# Nanobody changes against a Companilactobacillus bacteriocin immunity protein

The target, a bacteriocin immunity protein from Companilactobacillus: MDNSKQKLLLSLLVEFEKSFSKQINESVINQKIEQLVTDSVQELSNKQYRGSLFDKRVNELIKSVNHAKNDEHLIFNDYSRRLWEQISQISQRTTSFETAYSLIDILNSKNASLRL

The starting nanobody, numbered sequentially rather than by an antibody scheme: QVQLQESGGGLVQAGGSLRLSCATSTHPDDFFELAWFRQAPGKEREFVAVLYNIVDDTDYANSVKNRFTISRDNAKNTVYLQMNSLKPEDTAVYYCAALVLLLNLEQAVFLLNWGQGTQVTVSS

Computed backbone of the complex, before any changes:
């Protein structure tokens, strides 16, 4: 089964990695998280990561980054913060095979915009 | 604003082939997803094919797998749908769509833009 949510999340994580890596920040926590995101994107791009395996790995990444943000003074630039909010919101949505196709319509609707 | 224009529709005999084109007004590298949908009379619009541009992957509706191929040509700002082994059931208006992330300092919003459609008619 293909997963439109999975592909959207992976696309957002790739864009987050690009935005976050442009941050010039020498803090230990920012460097640690940058490496974690880079490694996670590479791992999640592997075809073996599908379904629940993909979901579990993404949830582990989200927990680690949110912990660093909340408790270890991780700093996002503005673009990375916006992307992370999208990643977090989409990861929380329930997905079925039929719902995967409707996700694009929901996310793109003016009434269902993911604006903050 | 992204503008999408389909072309290449027409009348074709069952078993034949047709290639649809979708001209895009902006460079395709910025799209998250490029897709084809279709709508037959009296039916809801249905998914046909998607290109996940950022991760360079594709997917197809089961009814068109192994017969249709989505692709793109960045130099021409064009997305294609190659349709082979056409059946009367493939008769529909075909729409291209593009998913764009509008990302700036104030917001992140996904926008789905649609073309106007091109008619494909497959005769038996």
């Amino acid at each position: 089964m293909d997963n439109s949510k999975q592909k959207l999340l992976l696309s957002l994580l790739v864009e987050f990695e690009k935005s976050f890596s442009k941050q010039i920040n020498e803090s230990v926590i920012n460097q640690k998280i940058e490496q974690l995101v880079t490694d996670s994107v590479q791992e999640l791009s592997n075809k073996q990561y599908r379904g629940s395996l993909f979901d579990k790995r993404v949830n582990e990444l989200i927990k680690s980054v949110n912990h660093a943000k909340n408790d270890e003074h991780l700093i996002f630039n503005d673009y990375s913060r916006r992307l992370w909010e999208q990643i977090s919101q989409i990861s929380q949505r329930t997905t079925s095979f039929e719902t995967a196709y409707s996700l694009i319509d929901i996310l793109n609707s003016k009434n269902a915009s993911l604006r903050l | 604003q992204v503008q999408l224009q389909e072309s290449g529709g027409g009348l074709v005999q069952a078993g034949g082939s047709l290639r649809l084109s979708c001209a895009t007004s902006t460079h395709p590298d910025d799209f998250f997803e490029l897709a084809w949908f279709r709508q037959a009379p009296g039916k809801e619009r249905e998914f046909v094919a998607v290109l996940y541009n950022i991760v360079d992957d594709t997917d197809y509706a089961n009814s068109v797998k192994n017969r249709f191929t989505i692709s793109r040509d960045n130099a021409k700002n064009t997305v294609y749908l190659q349709m082979n082994s056409l059946k009367p059931e493939d008769t529909a208006v075909y729409y291209c769509a593009a998913l764009v992330l509008l990302l700036n300092l104030e917001q992140a919003v996904f926008l789905l833009n649609w073309g106007q459609g091109t008619q494909v008619t497959v005769s038996s």

All structures and shifts in binding were computed, not measured.

## p.Phe32Leu/p.Leu111Val/p.Leu112Pro

Phe32 in CDR1 lay against target Ser11, Leu12 and Glu15, while the two CDR3 leucines had no steady partner. With these changes, predicted binding came out weaker than for the starting template. The pose shifted and Pro112 reached target Ile106, but Leu32 only grazed the helix, so losing the ring may have outweighed that gain.

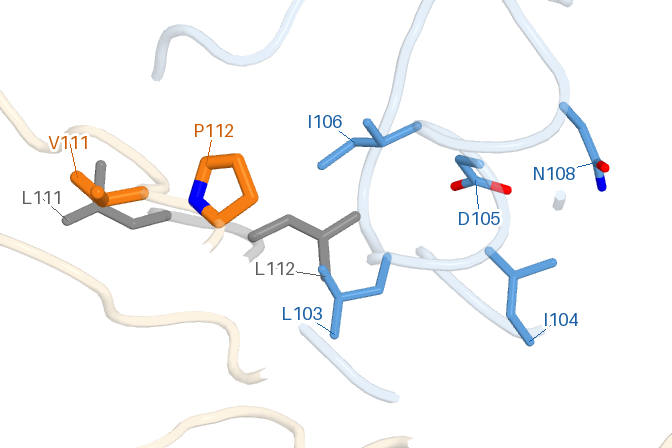
Changes p.Leu112Pro/p.Leu111Val near target Leu103 and Ile106, with old side chains gray, new ones orange and target residues blue. Here and below, any dashes link polar atoms that lie close in one sampled model; the text follows the consensus of the predictions, so the two can differ.

## p.Asp57Gln/p.Leu103Glu/p.Ala108Tyr

Asp57 in CDR2 formed a salt bridge with target Lys7. In CDR3, Leu103 touched target Arg82 and Leu83, and Ala108 touched target Arg82 and Gln86. With all three replaced, affinity was expected to fall sharply. No reliable pose emerged, leaving the cause unresolved.

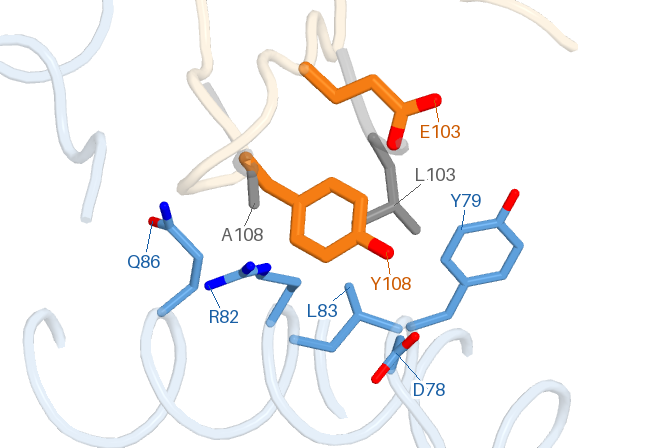
Changes p.Ala108Tyr/p.Leu103Glu laid onto the template's pose, near target Tyr79, Arg82 and Gln86.

## p.Leu112Asp

Leu112, late in CDR3, had no lasting contact with the target. Set against the template, the aspartate variant was a stronger predicted binder, and it became the new template. Asp112 met target Ile106, while framework Glu44 formed a salt bridge with target Arg115 and framework Arg45 made a backbone hydrogen bond with target Asn111. An acid probably suited this region, which also holds target Lys110.

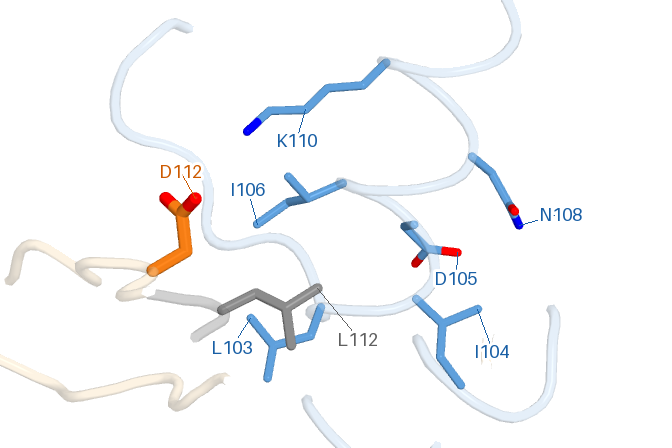
Change p.Leu112Asp near target Ile106 and Lys110.

## p.Ala108Leu

Ala108 rested on target Arg82 and shared a backbone hydrogen bond with target Gln86. Leucine here was predicted to make a much looser binder. It only brushed target Leu12 and Leu116, and the nanobody moved, losing its framework contacts with target Asn111 and Arg115. This template apparently could not take the extra bulk without repositioning.

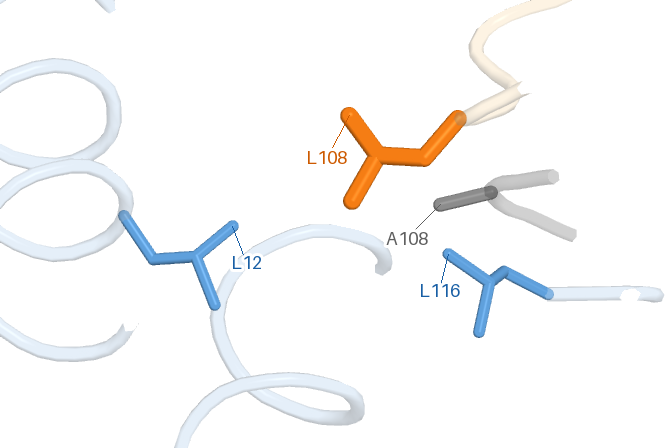
Change p.Ala108Leu near target Leu12 and Leu116, with the old binder laid onto the new pose.

## p.Phe110Asp

Phe110 in CDR3 nestled among target Leu8, Leu12, Gln86 and Ala100. In the model, the aspartate variant seemed to bind far less strongly than the template. Asp110 held no steady contact and the pose shifted, presumably because a small, charged group could not replace a ring on this largely hydrophobic patch.

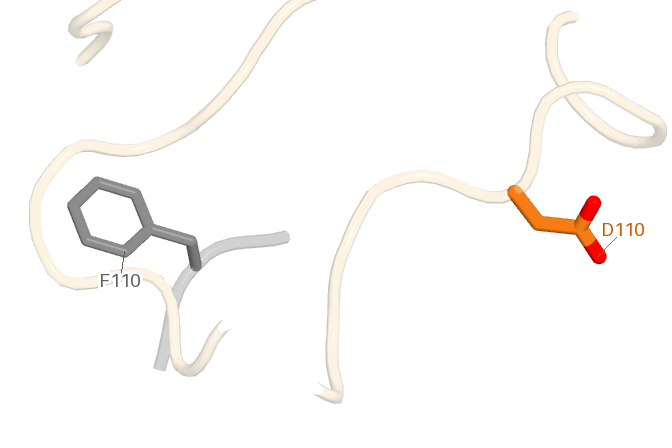
Change p.Phe110Asp, with the old binder laid onto the new pose and no target residue close enough to draw.

## p.Asn104Ile

Asn104 in CDR3 made a backbone hydrogen bond with target Arg82. With isoleucine, computed binding came out weaker. Ile104 merely skimmed that arginine, and a new salt bridge from Glu106 to target Arg81 did not compensate. The branched side chain may have disfavored the loop shape that allowed the hydrogen bond.

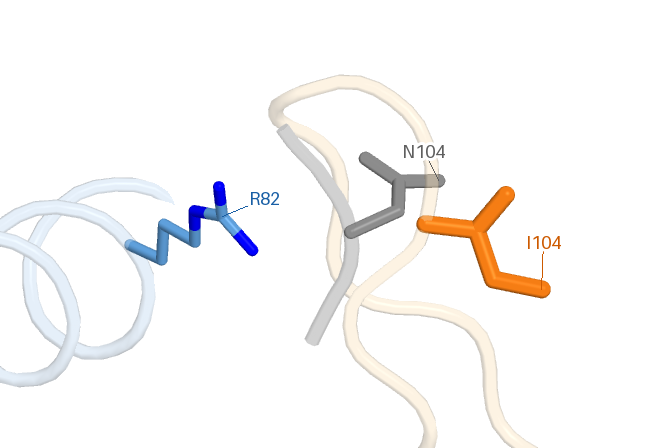
Change p.Asn104Ile beside target Arg82.

## p.Glu106Asp

Glu106 in CDR3 also had a backbone hydrogen bond with target Arg82. On shortening it, affinity was predicted to drop steeply. Asp106 bonded through the backbone with target Gln86 but sat near target Glu85, and the shifted pose cost Glu44 its contacts. That loss, perhaps with repulsion between the acids, could explain the result.

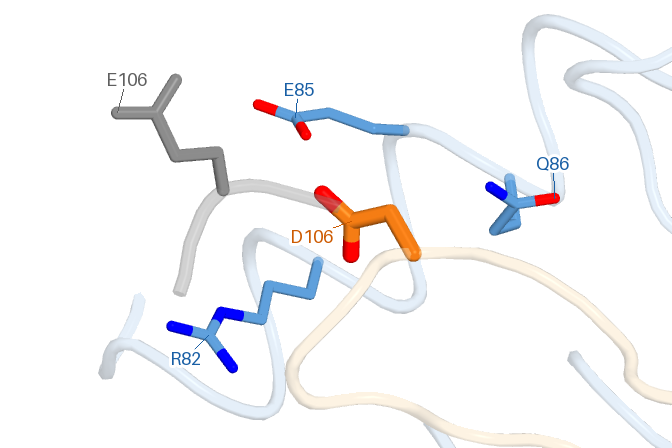
Change p.Glu106Asp near target Arg82, Glu85 and Gln86, with the old binder laid onto the new pose.

## p.Ile54Phe/p.Val55Leu/p.Asp57Gly

These CDR2 residues lined the target's first helix: Ile54 on its Ser11, Val14 and Glu15, Val55 on its Leu10 and Ser11, and Asp57 at its Lys7. The variant was a far weaker predicted binder than the template. It could not be placed with confidence, so added bulk and a lost salt bridge were only possible causes.

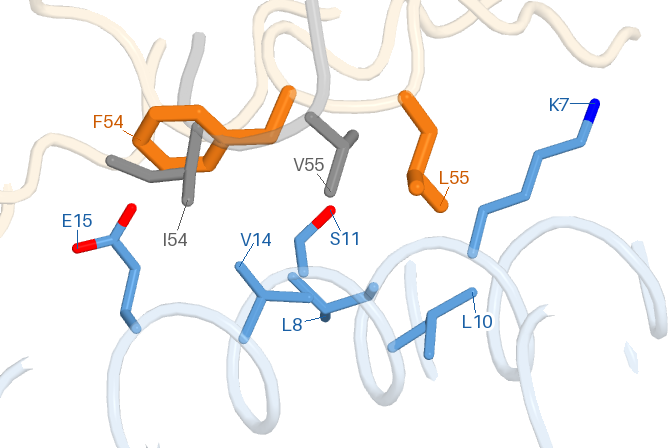
Changes p.Ile54Phe/p.Val55Leu near target Leu10, Ser11 and Val14.

## p.Ile54Lys/p.Val55Ile/p.Ala108Leu

Ile54 lay beside the acidic target Glu15, Val55 against target Leu10 and Ser11, and Ala108 against target Arg82. Together the changes were predicted to make a tighter binder, which became the template.

Lys54 formed a salt bridge with target Glu15, and Ile55 covered target Lys7 and Leu10. In a shifted pose, Leu108 reached target Leu8, Leu12 and Gln86, although the framework let go of target Asn111 and Arg115. Since Leu108 alone had been harmful, the CDR2 changes probably allowed it to fit or outweighed its cost.

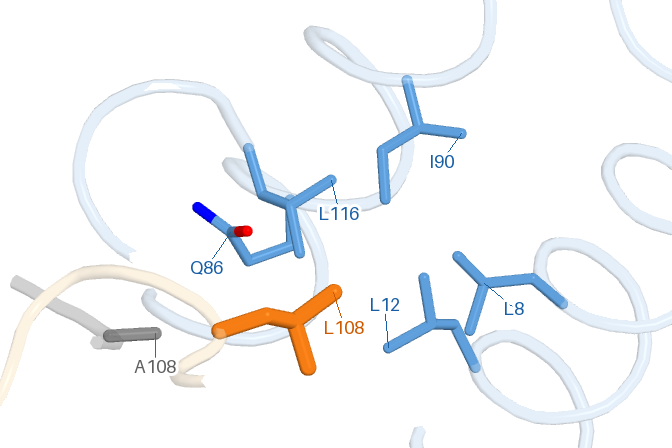
Change p.Ala108Leu near target Leu8, Leu12 and Gln86, with the old binder laid onto the new pose.

## p.Phe32His/p.Ile55Leu

Phe32 now touched target Ser11, Leu12, Glu15 and Leu83, and Ile55 touched target Lys7 and Leu10. As modelled, the variant seemed to bind much less strongly. Leu55 kept both partners, but the pose moved and His32 contacted only target Leu8, making the more polar ring the likelier cause.

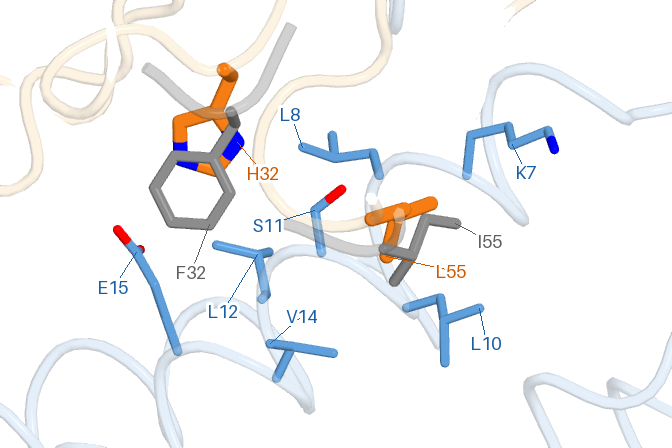
Changes p.Phe32His/p.Ile55Leu near target Lys7, Leu8 and Leu10.

## p.Phe32Leu/p.Leu101Phe

Phe32 spanned two target helices, and Leu101 in CDR3 leaned on target Leu83 and Gln86. With the residue types exchanged, predicted binding came out weaker. Phe101 added target Tyr79 and Arg82, but Leu32 kept only target Leu12, and Leu108 lost some packing. A ring gained in CDR3 apparently did not replace the one lost from CDR1.

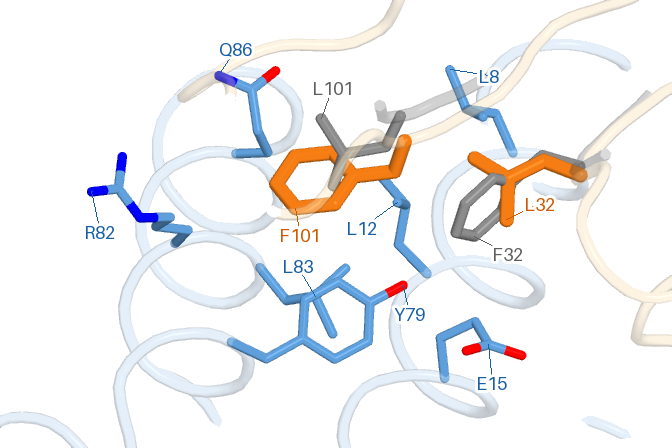
Changes p.Leu101Phe/p.Phe32Leu near target Leu12, Tyr79 and Leu83.

## p.Glu106Asp

In this template, Glu106 formed a salt bridge with target Arg81, touched target Arg82 and Gln86, and lay near target Glu85. With aspartate, affinity was expected to stay about level, and the template was kept. The salt bridge moved to target Arg82, probably an even trade. The same change had been costly earlier, so its effect depended on the surrounding design.

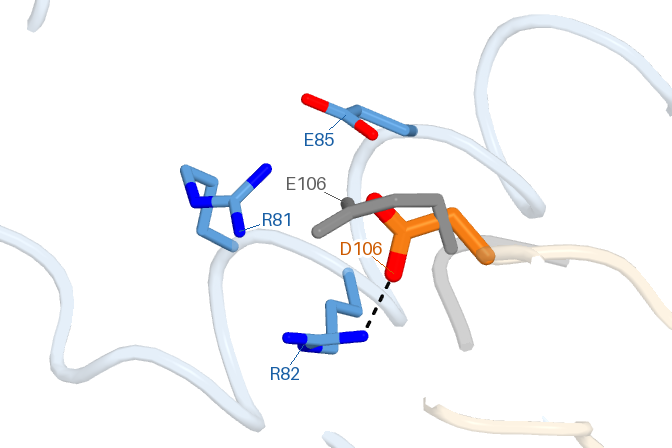
Change p.Glu106Asp near target Arg81, Arg82 and Glu85.

## p.Lys54Val/p.Ile55Leu/p.Leu103Trp

Lys54 paired with target Glu15, Ile55 covered target Lys7 and Leu10, and binder Leu103 had a backbone hydrogen bond with target Arg82. Against the template, this variant was a weaker predicted binder. Val54 and Leu55 still met the helix, but Trp103 hardly reached the arginine. Losing both the salt bridge and the hydrogen bond plausibly contributed.

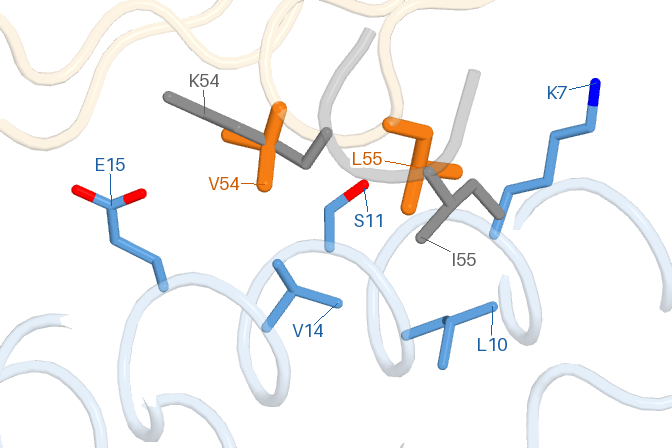
Changes p.Ile55Leu/p.Lys54Val near target Leu10, Val14 and Glu15.

## p.Asp59Asn/p.Leu99Phe/p.Leu108Tyr

Asp59 in CDR2 grazed target Asn3, Leu99 in CDR3 touched target Leu8, and Leu108 sat among target Leu8, Leu12 and Gln86. The changes were predicted to make a far looser binder. Asn59 remained peripheral and Phe99 kept its partner, but in a shifted pose Tyr108 touched only target Arg82. Tyrosine may have been too large for the leucine's site.

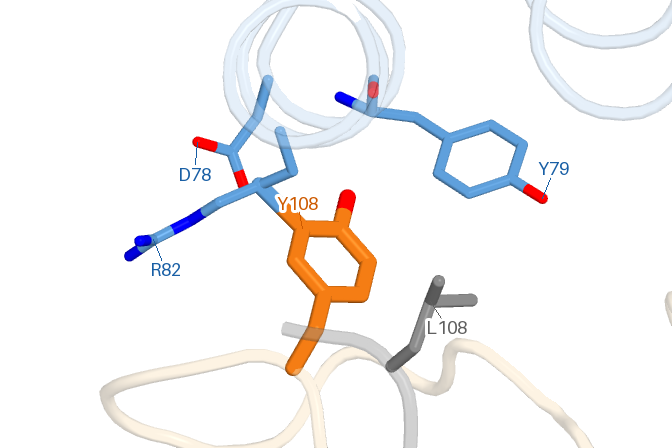
Change p.Leu108Tyr near target Asp78, Tyr79 and Arg82, with the old binder laid onto the new pose.

## p.Tyr52Arg/p.Ala97Arg/p.Leu105Phe

Tyr52 in CDR2 lay along target Lys7. In CDR3, Ala97 had no steady partner and Leu105 made a backbone hydrogen bond with target Arg82. The modelled variant seemed to bind far less strongly. There was no trustworthy pose to explain why, although arginine beside the target's lysine could be repulsive.

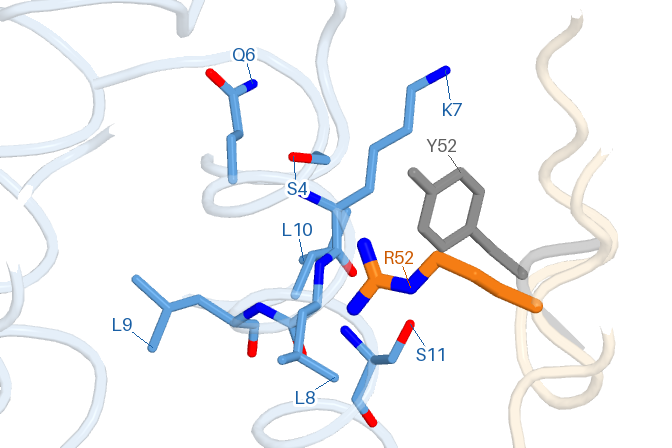
Change p.Tyr52Arg laid onto the template's pose, near target Lys7 and Leu8.

## p.Glu33Asp/p.Ile55Glu/p.Leu108Arg

Glu33 in CDR1 brushed target Leu8 and Tyr101, while Ile55 and Leu108 both covered target leucines. With these changes, computed binding came out much weaker. The pose was uncertain, but putting charges at two hydrophobic contacts was a plausible cause.

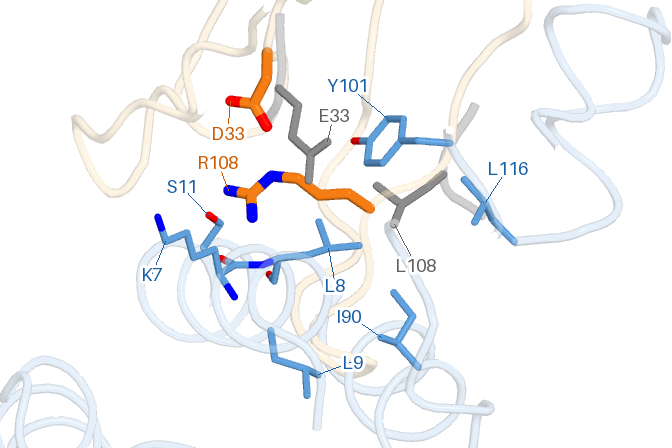
Changes p.Leu108Arg/p.Glu33Asp laid onto the template's pose, near target Leu8, Ile90 and Tyr101.

## p.Leu105Gly/p.Glu106Asp

Leu105 bonded through the backbone with target Arg82, and Glu106 paired with target Arg81 while lying close to target Glu85. With both changed, affinity was predicted to increase, and this design became the template.

Gly105 made no steady contact, while Asp106 formed a backbone hydrogen bond with target Arg82 and no longer crowded target Glu85. The pose shifted, restoring the framework contacts with target Asn111 and Arg115. Because Asp106 alone had been neutral on the same template, glycine probably made the difference, alone or with the aspartate, perhaps by letting the loop turn more freely.

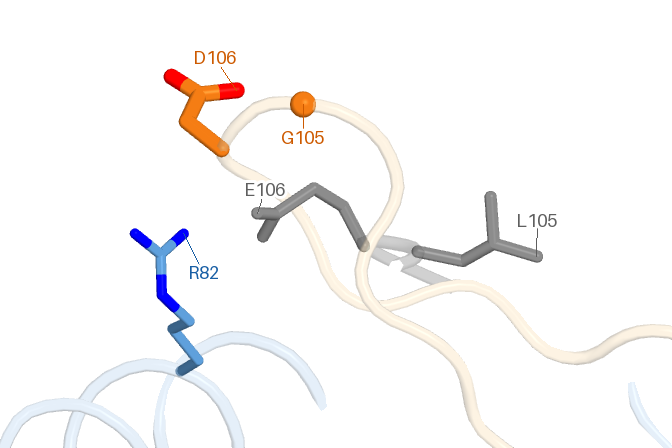
Changes p.Glu106Asp/p.Leu105Gly near target Arg82, with the old binder laid onto the new pose.

## p.Phe32Trp/p.Lys54Leu/p.Asp57Met

Phe32 covered target Leu8, Ser11, Leu12 and Glu15, while Lys54 and Asp57 paired with target Glu15 and Lys7, respectively. The changes were predicted to loosen binding greatly. Trp32 kept the same partners and both new CDR2 side chains still touched the helix, but their salt bridges were gone. Hydrophobic contact apparently could not substitute for matched charges.

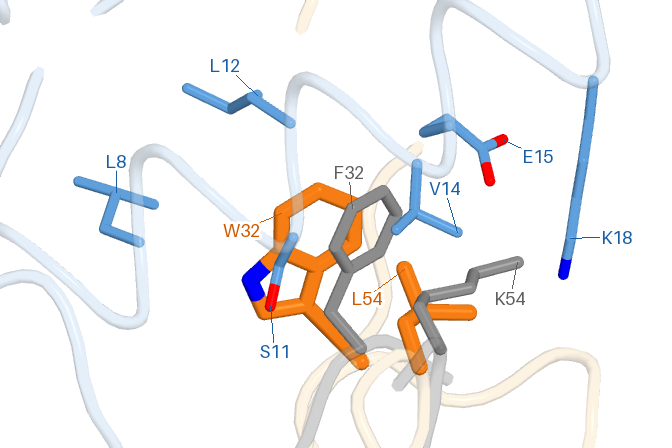
Changes p.Phe32Trp/p.Lys54Leu near target Ser11, Leu12 and Glu15.

## p.Phe32Leu/p.Leu103Pro

Phe32 lay across the target's first helix, and binder Leu103 rested on target Arg82. In the model, this variant seemed to bind less strongly than the template. Pro103 made a backbone hydrogen bond with that arginine, but Leu32 held only target Leu12, and the shifted pose lost framework contacts. Reduced coverage at position 32 again looked like a contributor.

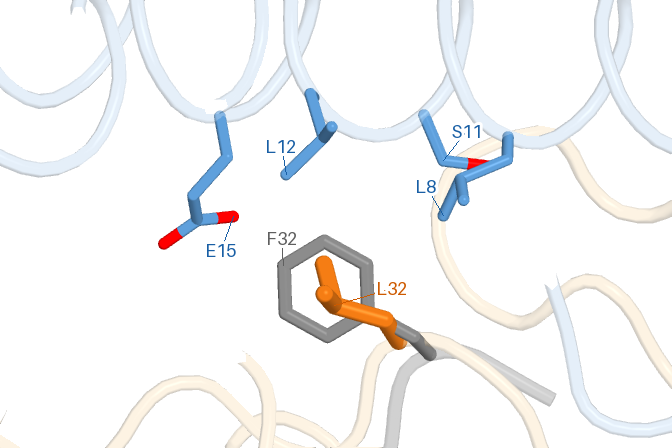
Change p.Phe32Leu near target Leu8, Ser11, Leu12 and Glu15.

## The design carried forward

The best design carried p.Ile54Lys/p.Val55Ile/p.Leu105Gly/p.Glu106Asp/p.Ala108Leu/p.Leu112Asp and was predicted to bind far more strongly than the starting nanobody, with a confidently modelled interface.

Its sequence: QVQLQESGGGLVQAGGSLRLSCATSTHPDDFFELAWFRQAPGKEREFVAVLYNKIDDTDYANSVKNRFTISRDNAKNTVYLQMNSLKPEDTAVYYCAALVLLLNGDQLVFLDNWGQGTQVTVSS

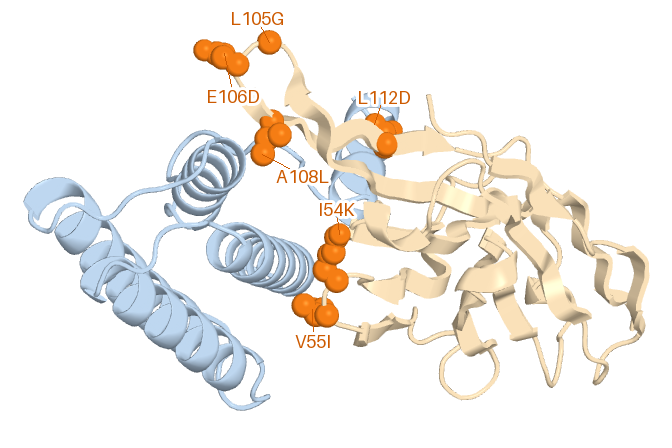
The whole final complex, with the target pale blue, the binder pale orange and side chains that differ from the start as orange spheres.

## What this target wants from a binder

Along the target's first helix, the predictions favored hydrophobic contact flanked by complementary charges. Binder Phe32 and Phe110 covered target Leu8 and Leu12, Ile55 met target Leu10 and Val14, and Lys54 and Asp57 paired with target Glu15 and Lys7. Every design that replaced Phe32 or Asp57 fared worse, though neither was changed alone.

Around target Arg82 and Gln86, they favored a CDR3 able to make backbone hydrogen bonds, with Asn104 retained and a flexible Gly105 beside Asp106. Leu108, which ended against target Tyr79, Arg82 and Leu83, was accepted only alongside the CDR2 changes.

Near the target's C terminus, they favored an acid at binder position 112, which finally paired with target Lys110. The framework also contributed: Phe37 and Phe47 covered the patch of target Leu103, Ile104 and Leu107, and Glu44 paired with target Arg115.

The predictions argued against aspartate at binder position 110 and, less directly, against charge at 55, tyrosine or arginine at 108, and trading the CDR2 salt bridges for hydrophobic side chains.